# Editing a minibinder against bacterioferritin-associated ferredoxin

The surface our binder covers is a hydrophobic patch on a helix and its neighbouring loops, bordered by lysines and arginines. It belongs to bacterioferritin-associated ferredoxin from Bacillota, and the sequence shown may be one domain of that protein.

Target sequence: MENNNVNPEIMDKLTKVCICKAISRAKIKDAIRDGARTMDEVKKATGAGTGCCGGSRCVFKIQQLIEQYNNGEYK

Starting minibinder, 84 residues: SDEFVNLFKQMFDNLLKENAGLSKKDQREDGEVFKKSFVKYALKQINGEDDDDDDDMSDDDIKNDDIKKIKDEAEDYIDKVLPD

Backbone model:
Amino acid sequence: MENNNVNPEIMDKLTKVCICKAISRAKIKDAIRDGARTMDEVKKATGAGTGCCGGSRCVFKIQQLIEQYNNGEYK
Amino acid sequence: SDEFVNLFKQMFDNLLKENAGLSKKDQREDGEVFKKSFVKYALKQINGEDDDDDDDMSDDDIKNDDIKKIKDEAEDYIDKVLPD
Repeated sequence: MENNNVNPEIMDKLTKVCICKAISRAKIKDAIRDGARTMDEVKKATGAGTGCCGGSRCVFKIQQLIEQYNNGEYK
Repeated sequence: SDEFVNLFKQMFDNLLKENAGLSKKDQREDGEVFKKSFVKYALKQINGEDDDDDDDMSDDDIKNDDIKKIKDEAEDYIDKVLPD
């Protein structure tokens, strides 16, 4: 995420994890930084993955973000 | 406006890499939402976040034309890379 002129913070703000509720990747990352560590905690903190969008696609993306945080891929 | 079009293409290429496991339908849907967010971002950048004393200058017409061009070029690029 850091090998071109594209600012990753801007990329996170413009990339939606939940299209139906327009929940950005930046918002999901912030919830995780603030202490959300499970899928349910992220859903409660952000509204992502709740019934509007069907759930499964958002869940996959959120799980990836949780794992990336646990692996130290972003802080 | 050429700078923003080039930036969109770079960001969209990154989005496609991230979404490579999704169906073409899902990639297109995410792409359209991303374009909408990018156009809003570009508009804020062109108008300036600090707004030089609203209504003092008539840059709005030029920036509106630039936004139209950015939006049109972004749609064309999406159709080019996701032709379905």

Every structure and binding effect here is computed, not measured.

At the outset, the binder's M11 in helix 1 and F34, F38 and Y41 in helix 2 cover the patch around target I10, M11 and L14. The binder's E18 pairs with target R25, while D26, E29 and D30 gather around target R57.

Each candidate is made from the best design so far, the parent sequence, and compared with it. Residues belong to the binder unless marked as the target's.

## Q10A + D51Y + I67T

If you try Q10A + D51Y + I67T, what outcome do you anticipate? The prediction is improved binding. In the loop, D51 has no steady partner, whereas tyrosine rests against target K13 and L14, plausibly extending the hydrophobic cover. Nearby D53 gains contact with target K13 and a hydrogen bond to target S24. A10 in helix 1 only grazes the target, much as glutamine does, and position 67 in helix 3 stays clear. All three edits enter the parent sequence.

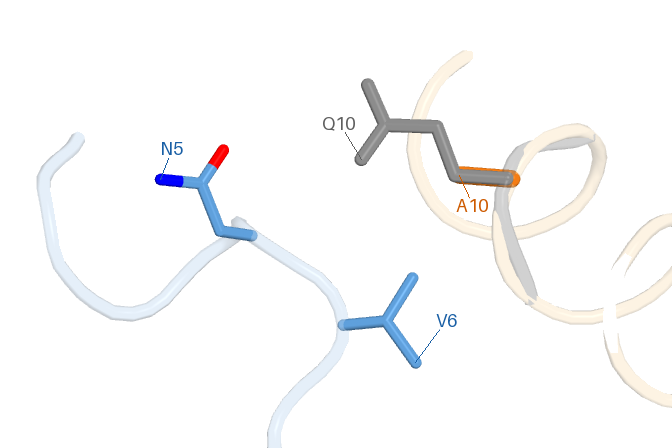
Q10A beside target N5 and V6, with the old side chain gray, the new one orange and target residues blue. Here and below, any dashes link polar atoms that lie close in one sampled model; the text counts only contacts that most of the models share.

## D26A + Y51W

What does D26A + Y51W do to the strength of the complex? Nothing notable, as modelled. Alanine in helix 2 still touches target R57 but gives up the salt bridge. Tryptophan keeps tyrosine's partners and also reaches target I10, while E29 and F38 lose packing. Gains may offset losses, or neither edit may matter much. The parent sequence stays.

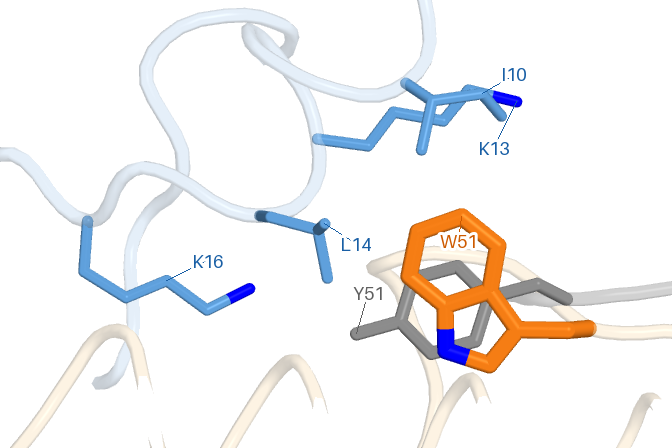
Y51W with target I10, K13, L14 and K16.

## D26P + F34V

Is binding preserved, improved or reduced following D26P + F34V? Greatly reduced, by prediction, so neither edit is kept. Proline loses the pairing with target R57 and may disturb helix 2. Valine loses the phenyl ring's hold on target M11 and L14, and the binder shifts position. Either edit could be responsible.

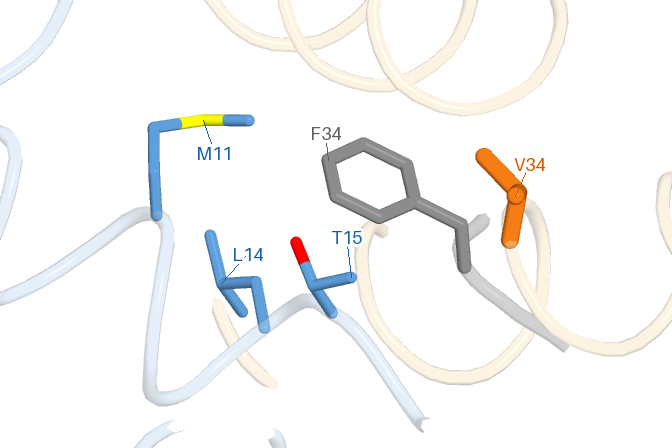
F34V with target M11, L14 and T15.

## N19W + S37G

Could you say whether N19W + S37G is favourable for binding? It is predicted to be strongly unfavourable and is dropped. In the parent sequence, N19 in helix 1 brushes target K61, and S37 in helix 2 lies against target L14. The candidate cannot be placed reliably, so its contacts are unknown. Glycine may loosen the helix, or tryptophan may be too bulky.

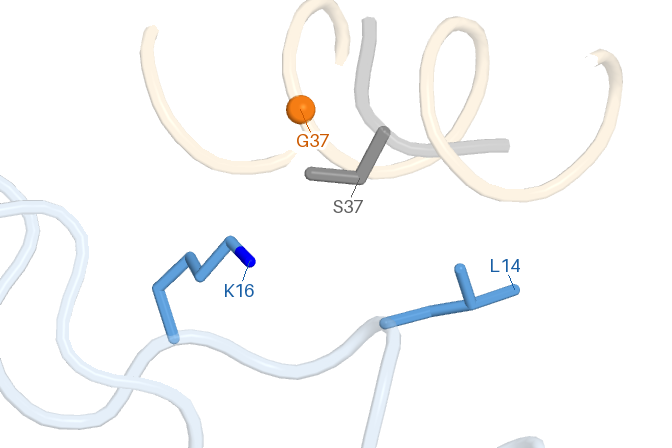
S37G laid onto the parent sequence's pose, with target L14 and K16.

## A10Q + Y51D

Is A10Q + Y51D an upgrade? No, a predicted downgrade. Glutamine leans on target V6, but aspartate abandons target K13 and L14, and D53 loses its hydrogen bond to target S24. Because T67 remains through this reversal, the earlier gain probably owes something to A10, Y51 or both. They stay in the parent sequence.

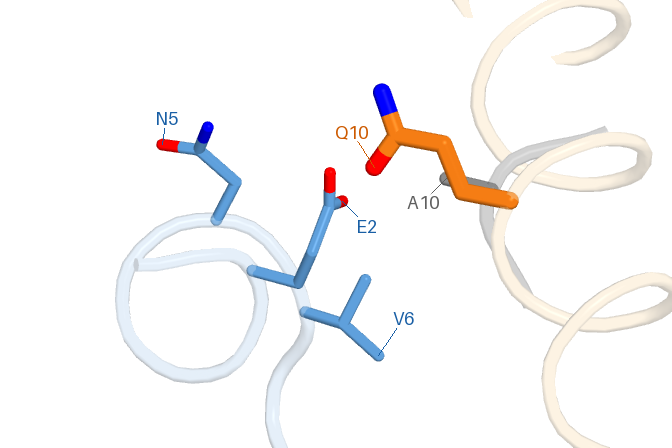
A10Q with target E2, N5 and V6.

## F4W + V33A

What would you expect from F4W + V33A? The computed outcome is an improvement. Position 4 in helix 1 has no lasting target contact either way. In helix 2, alanine releases target K16 but still meets target I19. Hydrogen bonds appear between S37 and the backbone of target L14, and between the D53 backbone and target K16. A smaller side chain may let the helix settle better, though F4W could contribute. Both edits carry forward.

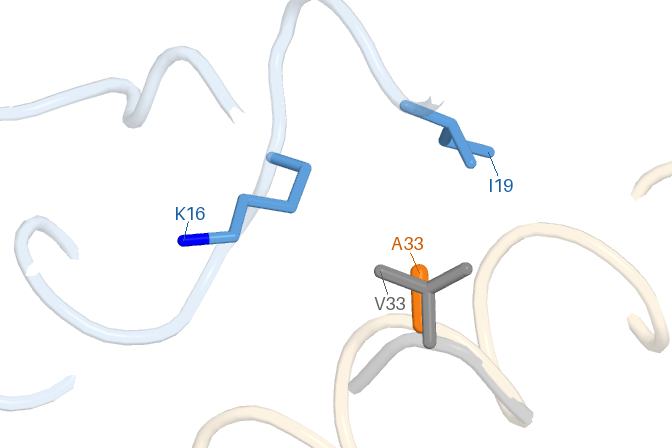
V33A with target K16 and I19.

## D2P + K44A

How does D2P + K44A affect the strength of the complex? It is predicted to strengthen it. Neither position, in helices 1 and 2 respectively, steadily touches the target before or after, and D54 loses packing against target K27, so the contacts do not explain the gain. Both edits join the parent sequence.

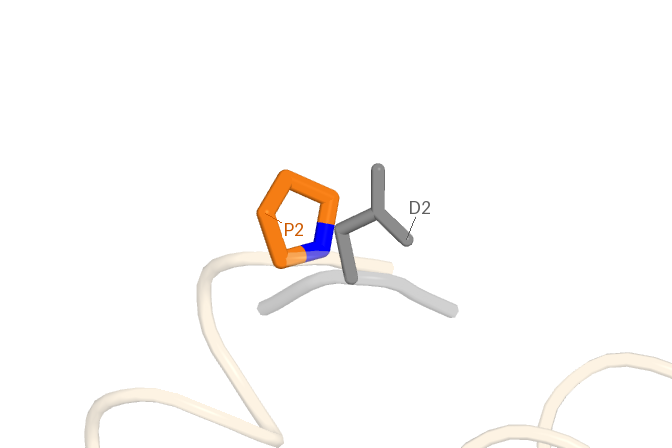
D2P, with no target residue close enough to draw.

## E18Q + F34V + D55L

Does E18Q + F34V + D55L preserve, improve or reduce binding? It sharply reduces predicted binding and is set aside. Glutamine trades the salt bridge to target R25 for a hydrogen bond. Valine meets target T15 in place of target M11 and L14, while loop position 55 remains unengaged. A second large loss involving F34V casts suspicion on removing that ring.

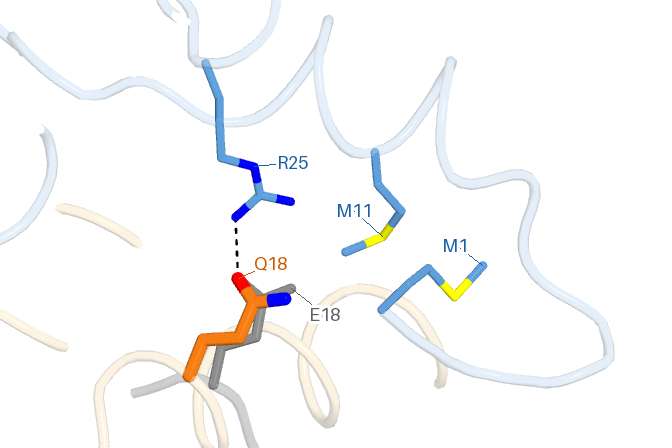
E18Q with target M1, M11 and R25.

## M11Q + Y41R

Would you call M11Q + Y41R favourable? The prediction is highly unfavourable, and the parent sequence stands. Before the edits, the binder's M11 nestles against target I10 and M11, and Y41 covers target I10 and L14. Afterwards, no dependable arrangement emerges. Polar and charged replacements probably suit this greasy patch poorly, although we cannot divide the blame.

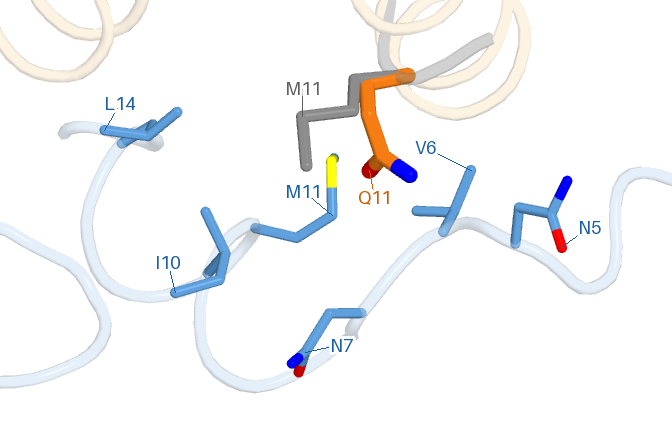
M11Q laid onto the parent sequence's pose, with target N5, V6, N7, I10, M11 and L14.

## L43Y + Y51D + M57F

Does L43Y + Y51D + M57F count as an upgrade? More of a sidegrade, as computed, so it is not adopted. Position 43 in helix 2 and position 57 in the loop stay off the interface. Aspartate gives up tyrosine's contact with target L14, but this time forms a salt bridge with target K13, which may compensate.

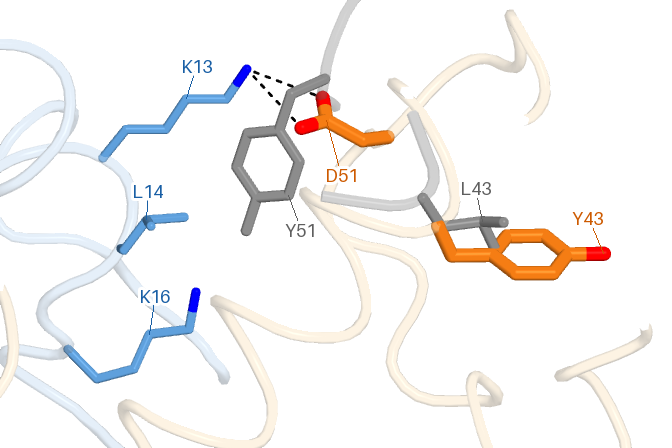
Y51D + L43Y with target K13, L14 and K16.

## A10L + E18W + Y41W

Suppose you try A10L + E18W + Y41W: what happens to binding? Essentially no change is predicted. W18 replaces the salt bridge with packing across target T15, R25, K61 and L65. W41 keeps an aromatic ring over target I10 and L14, and L10, like alanine, skims target V6. Broader contact brings no evident net gain, and the parent sequence is unchanged.

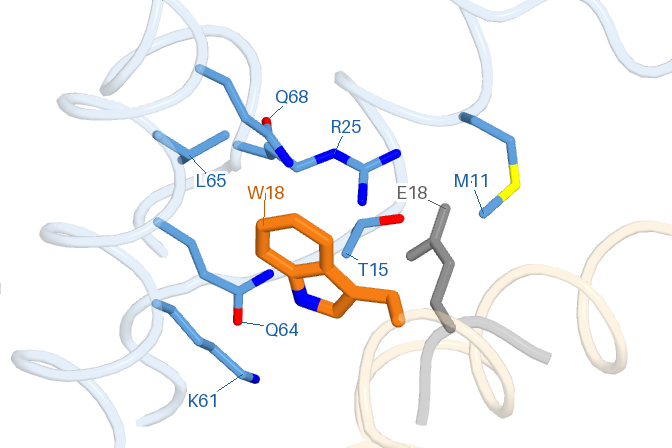
E18W with target M11, T15, R25, K61, Q64, L65 and Q68.

## A10Q + A42V

What does A10Q + A42V do to the complex? It is predicted to weaken it, so both alanines stay. Position 10 has only glancing contact with target V6 either way, and position 42 in helix 2 has no steady partner before or after. The contacts leave this decline unexplained.

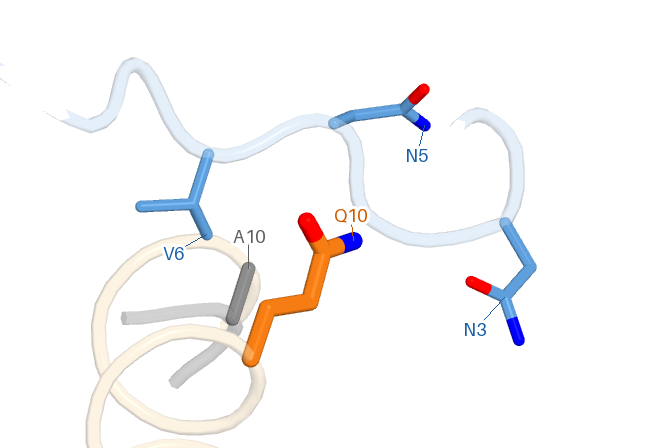
A10Q with target N3, N5 and V6.

## A10Q + A33V

Is binding preserved, improved or reduced after A10Q + A33V? Reduced, as modelled, and the candidate is dropped. Glutamine brushes target N4, N5 and V6. Valine regains target K16, while S37 loses its hydrogen bond to the backbone of target L14. That mirrors the V33A candidate and suggests alanine fits better, though A10Q clouds the comparison.

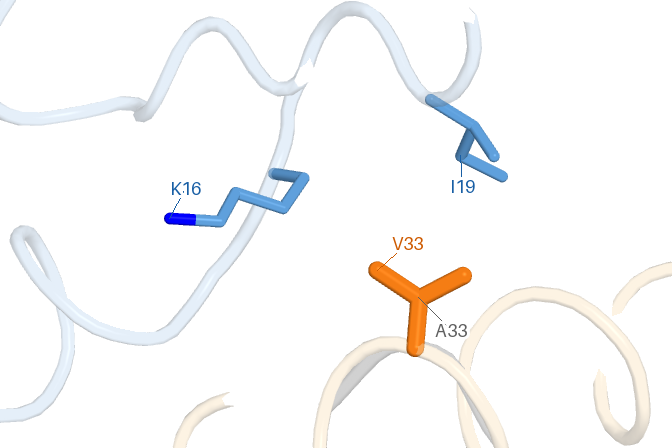
A33V with target K16 and I19.

## L15W + D53E

Can you tell whether L15W + D53E favours binding? It is neutral in the prediction and is not kept. In helix 1, tryptophan firms up a faint contact with target T15. In the loop, glutamate retains the hydrogen bond to target S24 and adds a salt bridge to target K27, while A33 loses target I19. The new charge pair may earn little because water competes for it.

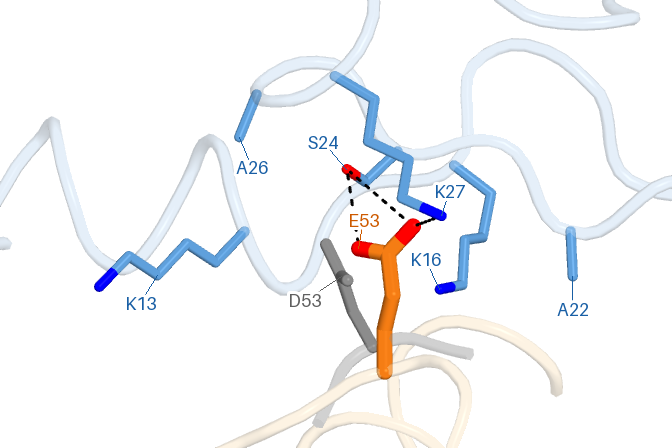
D53E with target K13, K16, A22, S24, A26 and K27.

## F34V + D54L

Is F34V + D54L an upgrade? No, a steep predicted downgrade, so the parent sequence holds. Valine loses target M11 and scarcely reaches target L14, while leucine removes the loop's salt bridge to target K27. The binder shifts again. F34V now accompanies three large losses with different companions, suggesting that valine is too short to replace the ring.

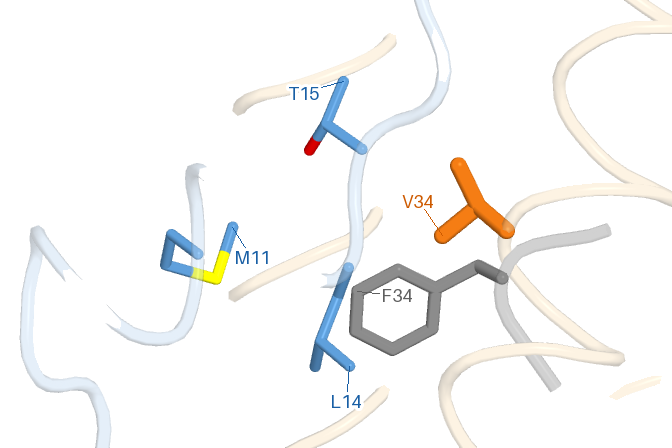
F34V with target M11, L14 and T15.

## D30M + Y51L

What outcome do you anticipate for D30M + Y51L? A decline in predicted binding, and neither edit is retained. Methionine in helix 2 exchanges salt bridges with target R57 and K61 for faint contact with target I19 and K61. Leucine hardly reaches target L14, and S37 and D53 lose their hydrogen bonds. The losses seem to go largely uncompensated.

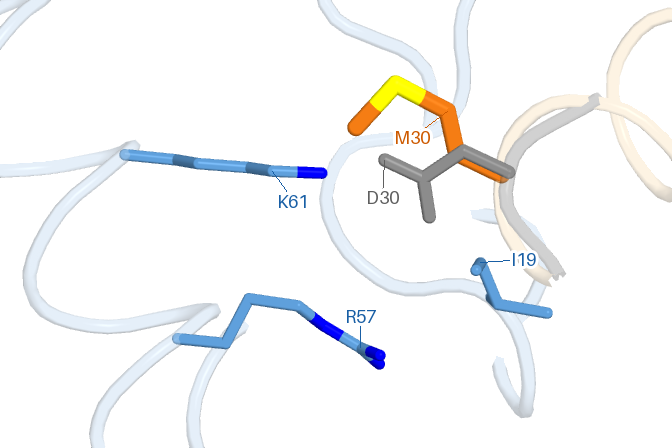
D30M with target I19, R57 and K61.

## D30S + Y41I

What happens to the strength of the complex with D30S + Y41I? It is predicted to fall greatly, and the candidate is discarded. Serine forfeits the salt bridges and only grazes target I19. Isoleucine keeps target L14 but loses target I10, and Y51 also lets go of target L14. Thinner hydrophobic cover may compound the lost charge pairing.

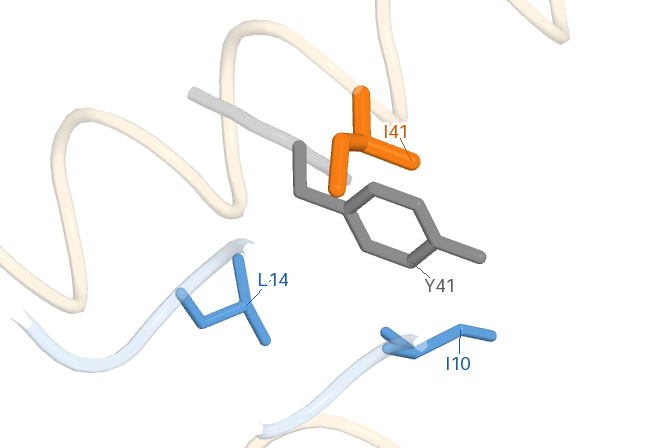
Y41I with target I10 and L14.

## N14V + D30V

Would you judge N14V + D30V favourable? Neither favourable nor harmful, by prediction, so the parent sequence stays. V30 also gives up the salt bridges, but V14 in helix 1 adds target N3 and V6 to asparagine's contact with target M11, and L15 packs more closely. D30 thus appears replaceable, perhaps when packing elsewhere makes up the difference.

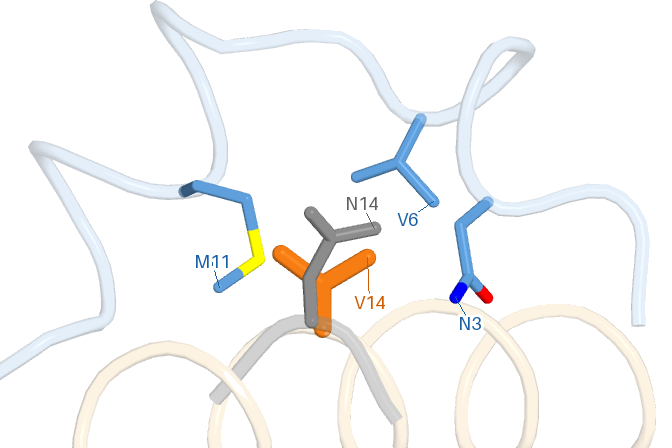
N14V with target N3, V6 and M11.

## A10Q + K35M

Is A10Q + K35M a step up? More of a step sideways, as computed, and it is not adopted. Where alanine skims target V6, glutamine now hydrogen-bonds to target E2. Position 35 in helix 2 stays out of contact. The new bond or K35M may offset a cost of glutamine, if there is one.

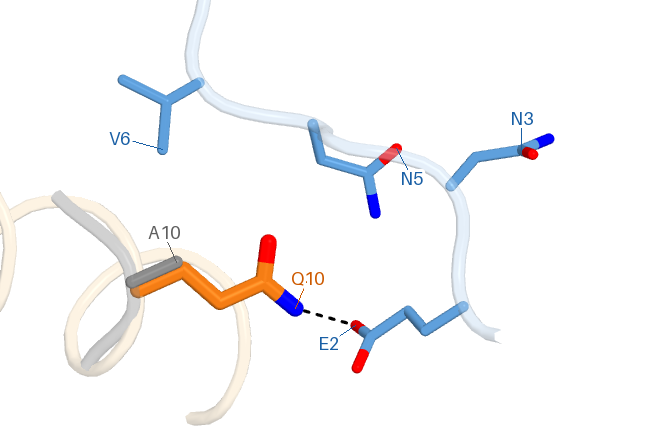
A10Q with target E2, N3, N5 and V6.

## The resulting design and what the target wants

The best design carries D2P + F4W + Q10A + V33A + K44A + D51Y + I67T and is predicted to bind far better than the start, with a confidently modelled interface.

Final sequence: SPEWVNLFKAMFDNLLKENAGLSKKDQREDGEAFKKSFVKYALAQINGEDYDDDDDMSDDDIKNDDTKKIKDEAEDYIDKVLPD

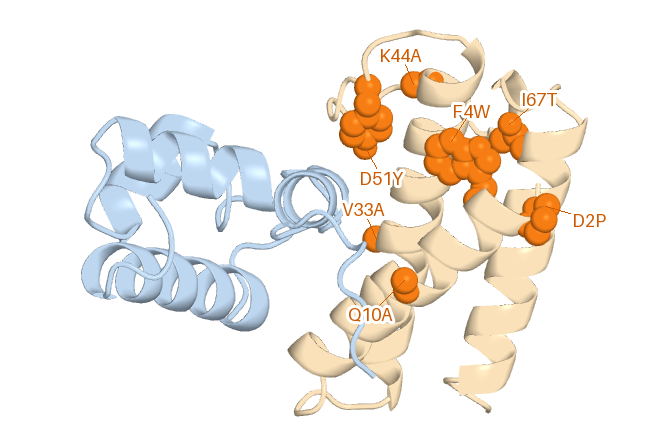
The final complex, with the target pale blue, the binder pale orange and side chains that differ from the start as orange spheres.

Since the edits come in groups, lessons about single positions are inferences. Above all, the predictions favour hydrophobic cover over target I10, M11 and L14: methionine at binder position 11, phenylalanines at 34 and 38, and an aromatic ring at 41. They lean toward alanine at 10 and 33, serine at 37 to bond with the target's backbone, and tyrosine at 51, though tryptophan or a salt-bridging aspartate there appears in equally rated candidates.

Around that patch, the favoured design sets E18, D26, D30 and D54 against target R25, R57, K61 and K27, with D53 bonding to target S24. Several of these charge pairs seem exchangeable when other contacts grow. The predictions argue most strongly against combinations that shrink F34 to valine, remove the ring at 41, make the binder's M11 polar, or pair glycine at 37 with tryptophan at 19.